The starting design was an antibody Fv modelled against a YheU family protein from a Gammaproteobacteria bacterium, and it sat on the target mainly through its VH loops. Nothing here was measured for binding: the structures and the effects of each replacement all came from structure prediction.

Starting design: VH: QVQLVQSGAEVKKPGSSVKVSCKASGGNLSYKVISWVRQAPGQGLEWMGWIIHIFGIPNYAQKFQGRVIITADESSNTAYMELNSLKSEDTAVYYCAKALNENYDPDDYNNAVFLGIWGQGTMVTVSS VL: DIVLTQTPLSLPVSLGDQASISCRSSQSVDDSDGDNSLHWYLQKPGQSPKLLIYKISNRFSGVPDRFSGSGSGTDFTLKISRVEAEDLGVYFCSQDSYGSRLTFGAGTKLELK

Target: MAEFVIVPYSKLSDCARKELIEEFITRDSCVWDGTLDEKREQILHALRTEQAVITFNTKSETADIRLTEQIKNFHNFNLSHD

Residues are numbered sequentially along each chain, not by an antibody scheme. VH Y31, V33, I52 and F55 covered a hydrophobic patch formed by target V7, L12, L20, F56 and A63. VH K32 paired with target E61, VH W50 lay against target T58, and VH Y104 and V113 met target K59. VL Y98 rested on target E3 and F77.

The first variant, VH N101->S, was predicted to be deleterious. The CDR-H3 asparagine had only grazed target K59, S60 and E61, yet with serine the complex could not be placed confidently. Such light contacts did not explain the result, though the asparagine may have helped shape the loop.

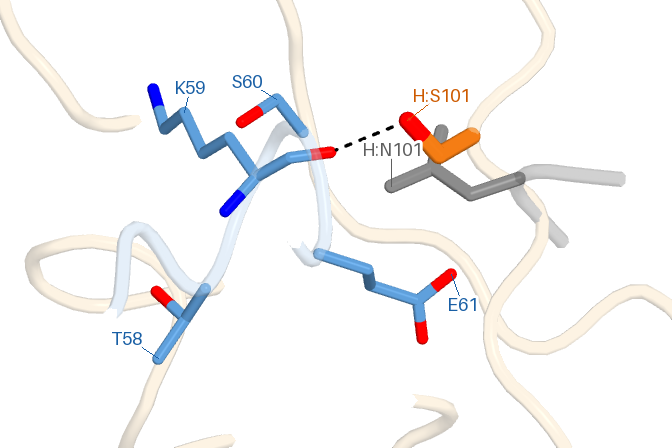
VH N101->S near target T58, K59, S60 and E61, with the old side chain in gray, the new one in orange and target residues in blue. Each close-up shows one of several predicted models, with close polar atoms joined by dashes; the discussion ignores those that don't recur across predictions.

VL D96->N, in CDR-L3, was predicted to be deleterious. The aspartate had been at the edge of contact with target K59, and the variant had no reliable pose. Since the amide keeps the shape but drops the charge, attraction to that lysine may have mattered.

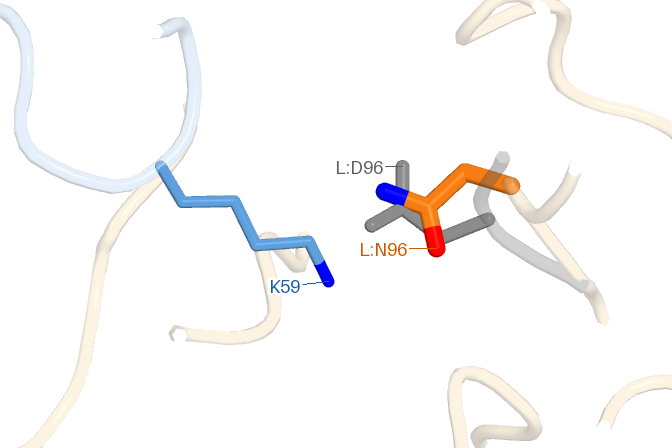
VL D96->N near target K59, with the variant laid onto the earlier design's pose.

For VH Y104->L, the prediction was beneficial, making it the best design so far. The CDR-H3 tyrosine had leaned on target K59 and S60, whereas leucine made no lasting contact, and VL Y98 came away from target F77. The contacts alone did not account for the gain; perhaps the smaller side chain let the loop settle more easily.

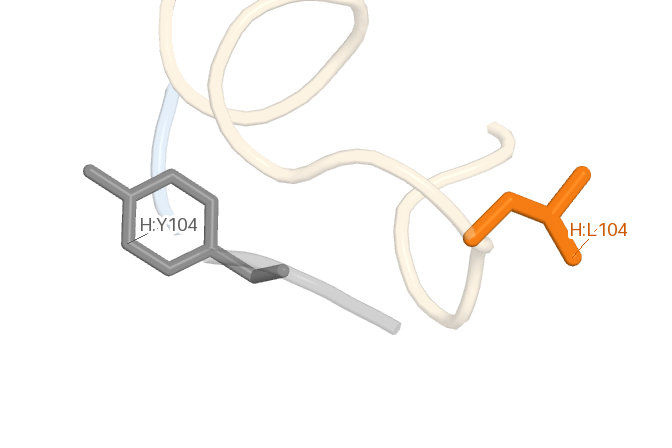
VH Y104->L, with the old binder laid onto the new pose and no target residue near enough to draw.

VH N111->H was predicted to be deleterious. This CDR-H3 residue had hydrogen-bonded to target K59 through its backbone, and histidine left the docking uncertain. The bulkier ring may have disturbed the loop geometry behind that bond.

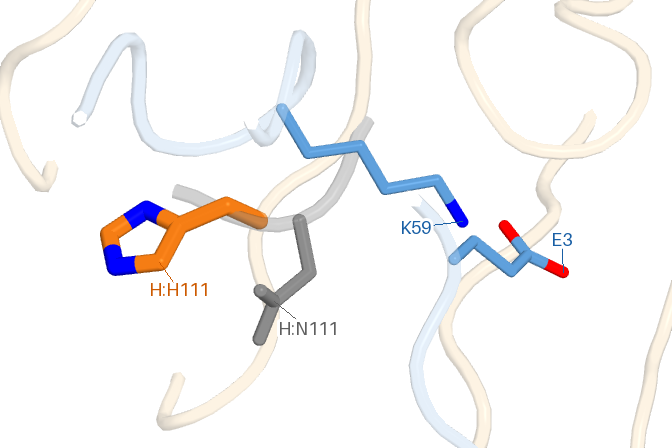
VH N111->H beside target E3 and K59.

In CDR-L1, VL S32->T came out neutral in the prediction and was not kept. The serine's hydrogen bond to the backbone of target M1 disappeared, while VH V33 gained contact with target E61. That bond to the chain's end seemed dispensable.

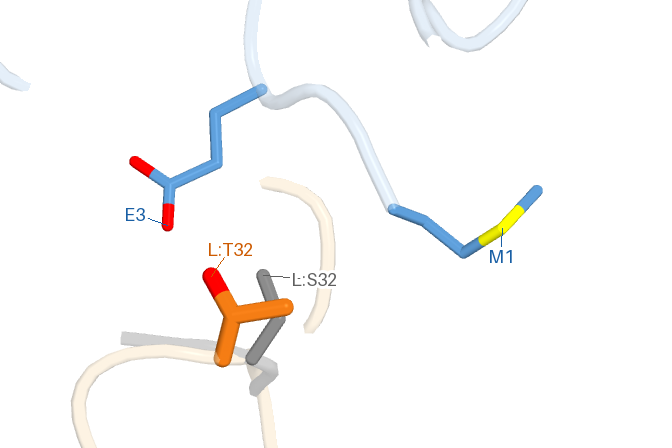
VL S32->T beside target M1 and E3.

VL G99->L was predicted to be strongly beneficial and became the best design so far. The CDR-L3 glycine had offered only a backbone hydrogen bond to target T58. Leucine made one to target E3 instead and nestled against target E3, F4 and N78, while VL S100 picked up a hydrogen bond to target T58. The branched hydrophobic side chain probably filled space that glycine had left open.

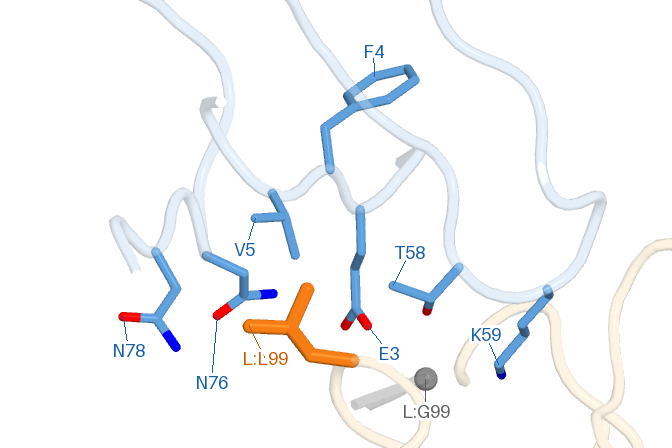
VL G99->L among target E3, F4, V5, T58 and N78.

The model predicted VH W50->H, in CDR-H2, to be strongly deleterious. Tryptophan had been lying against target V5 and T58, and with histidine no dependable binding mode emerged. The smaller, more polar ring probably could not replace the broad indole surface.

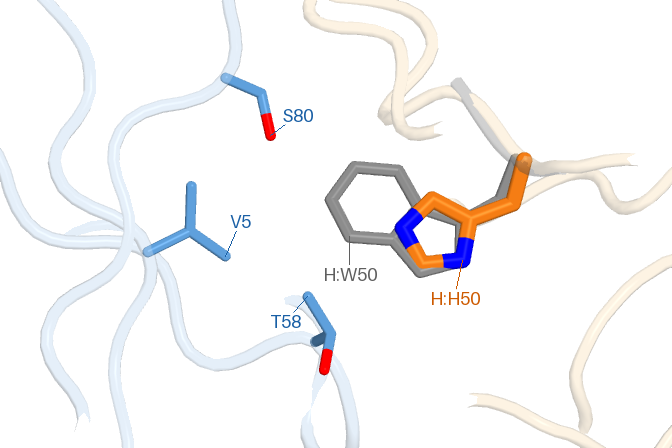
VH W50->H near target V5, T58 and S80, with the variant laid onto the earlier design's pose.

VL L99->P was predicted to be deleterious relative to the leucine. Proline touched target V5 but gave up the packing on target E3, F4 and N78 and the backbone bond to E3. VH W50 also lost target V5, although VH I57 reached target L12. Like glycine, proline lacks leucine's reach, and it has no backbone NH to donate; either could have contributed.

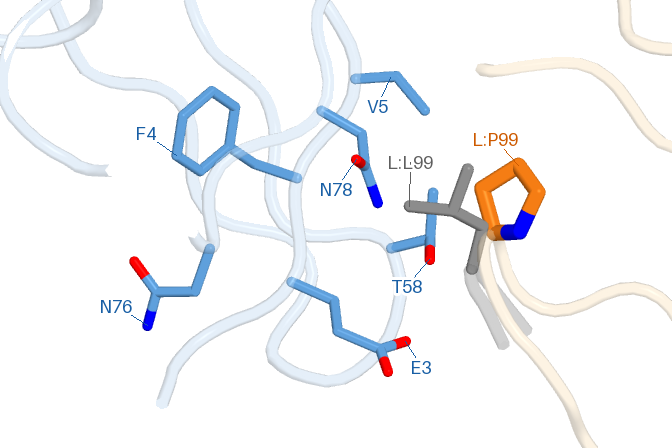
VL L99->P among target E3, F4, V5, T58 and N78.

With VH A99->K, the predicted effect was beneficial, and this became the best design so far. The CDR-H3 alanine had made no persistent contact, but lysine hydrogen-bonded to the backbone of target T58. VL S100 also bonded to that backbone, and VL D33 formed a salt bridge with target K59. A long side chain ending in a hydrogen-bond donor apparently suited this target loop.

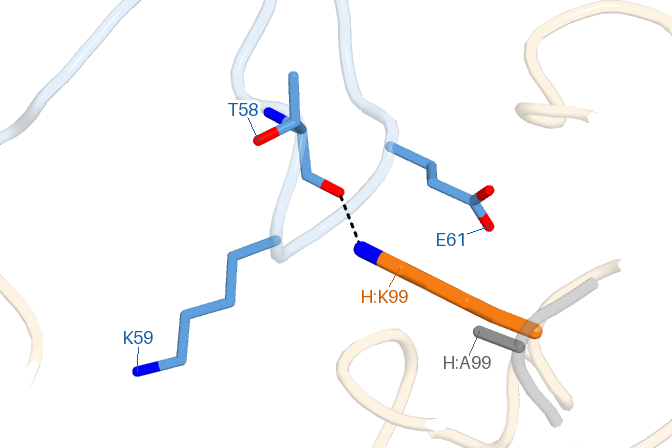
VH A99->K beside target T58, K59 and E61.

VH A112->G, also in CDR-H3, was predicted to be neutral and was not carried forward. Alanine had brushed target K59 and E61, glycine brushed only K59, and VL S32 lost its bond to target M1. The methyl group seemed to contribute little.

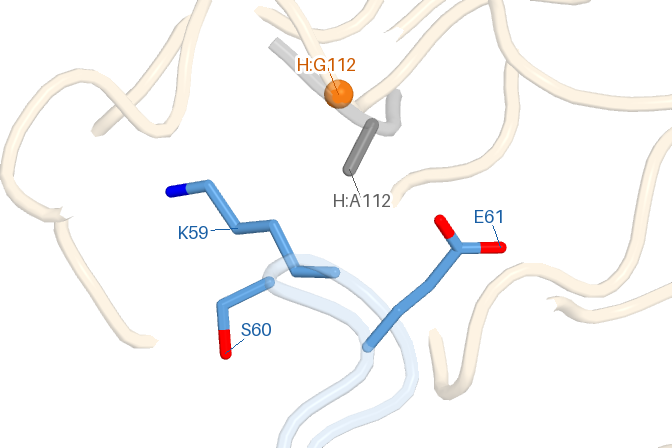
VH A112->G near target K59, S60 and E61.

A neutral prediction for VH Y109->Q left the best design so far unchanged. The CDR-H3 tyrosine had only skimmed target K59, and glutamine held no contact. VL Y98 lost a hydrogen bond to target N78, at no evident cost.

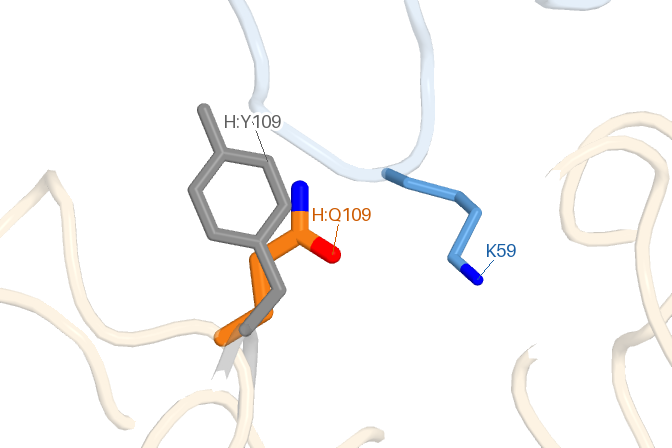
VH Y109->Q near target K59.

VH I52->Y was predicted to be strongly deleterious. The CDR-H2 isoleucine had sat on target F56, within the hydrophobic patch, and the tyrosine variant could not be docked with confidence. The site was probably too snug for a large ring with a polar tip.

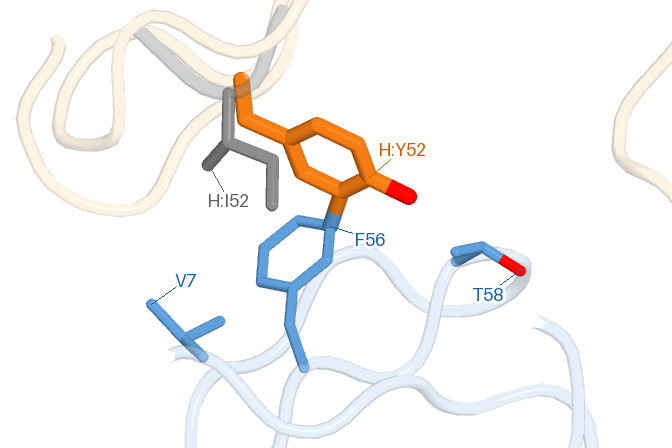
VH I52->Y beside target V7, F56 and T58.

In CDR-H1, VH Y31->R was predicted to be deleterious. Tyrosine had covered target L20 and A63. Arginine kept L20 and formed salt bridges with target E19 and E23, but lost A63 and came close to the like charge of target R27. VH F55 shifted off target L20 toward A16 and F56. Repulsion and altered packing plausibly outweighed the new ion pairs.

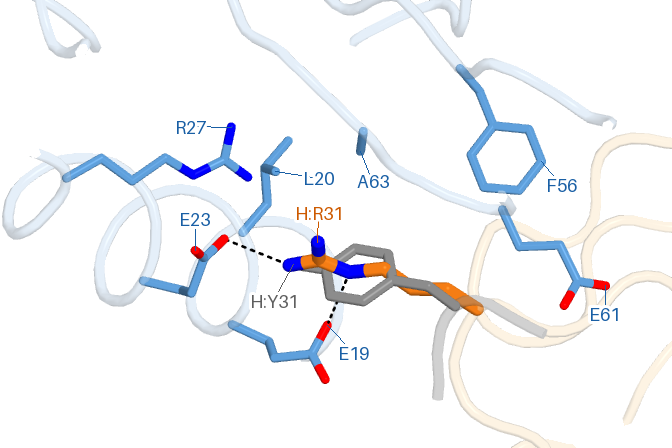
VH Y31->R among target E19, L20, E23, R27 and A63.

VL D33->T, in CDR-L1, was predicted to be neutral and was set aside. Threonine only grazed target M1, and the salt bridges from VL D33 and D35 to target K59 both went. New hydrogen bonds, including VL S37 to target K59 and VH N101 to target E61, may have compensated.

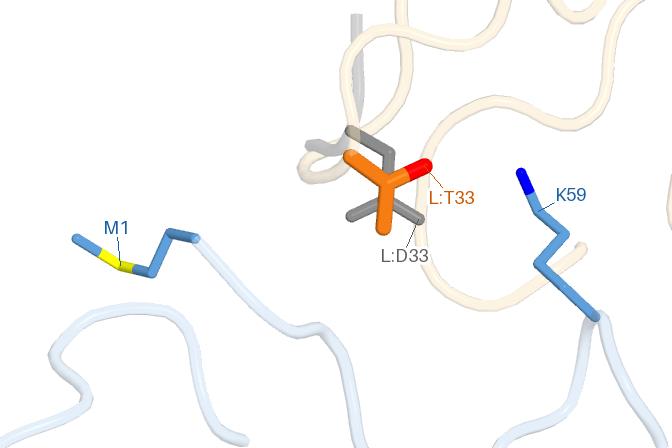
VL D33->T near target M1 and K59.

For VH H53->F, the prediction was neutral, and the histidine stayed. Neither residue held a contact with the target, which fitted an indifferent position in CDR-H2.

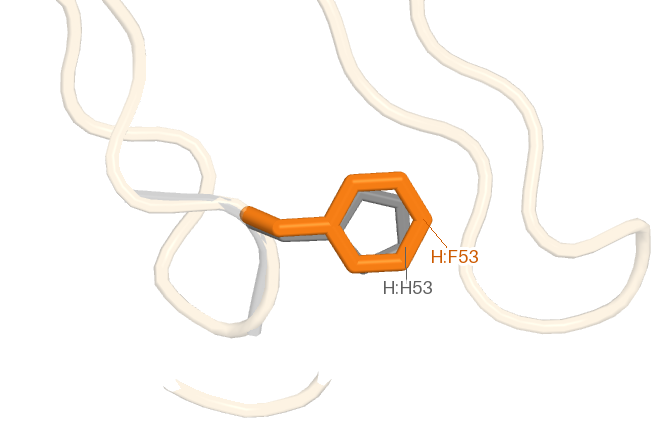
VH H53->F, with no target residue near enough to draw.

The best design overall combined VH Y104->L, VL G99->L and VH A99->K. It was predicted to be far better than the start, with a confidently modelled interface.

Final design: VH: QVQLVQSGAEVKKPGSSVKVSCKASGGNLSYKVISWVRQAPGQGLEWMGWIIHIFGIPNYAQKFQGRVIITADESSNTAYMELNSLKSEDTAVYYCAKKLNENLDPDDYNNAVFLGIWGQGTMVTVSS VL: DIVLTQTPLSLPVSLGDQASISCRSSQSVDDSDGDNSLHWYLQKPGQSPKLLIYKISNRFSGVPDRFSGSGSGTDFTLKISRVEAEDLGVYFCSQDSYLSRLTFGAGTKLELK

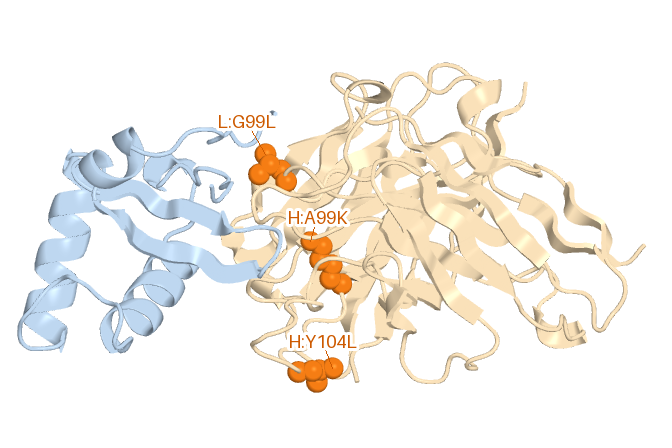
The final complex, with the target in pale blue, the binder in pale orange and the side chains that differ from the start as orange spheres.

Taken together, the predictions favored close hydrophobic cover of target F56, L20 and A63, with a compact aliphatic residue at VH 52 and an aromatic one at VH 31. VH V33 and F55 shared this patch but were never varied. Target V5 and T58 favored a broad tryptophan at VH 50, and target E3, F4 and N78 favored leucine at VL 99, the largest predicted gain.

Around target T58 and K59, the predictions favored polar partners: lysine at VH 99 to reach the backbone, and aspartate at VL 96. VL D31, D33 and D35 paired with target K59, although D33 was replaceable. In CDR-H3, leucine was preferred to tyrosine at VH 104, and the asparagines at VH 101 and 111 were best left alone. The changes to avoid were extra bulk at VH 52, a smaller polar ring at VH 50, glycine or proline at VL 99, and a positive charge at VH 31, next to target R27.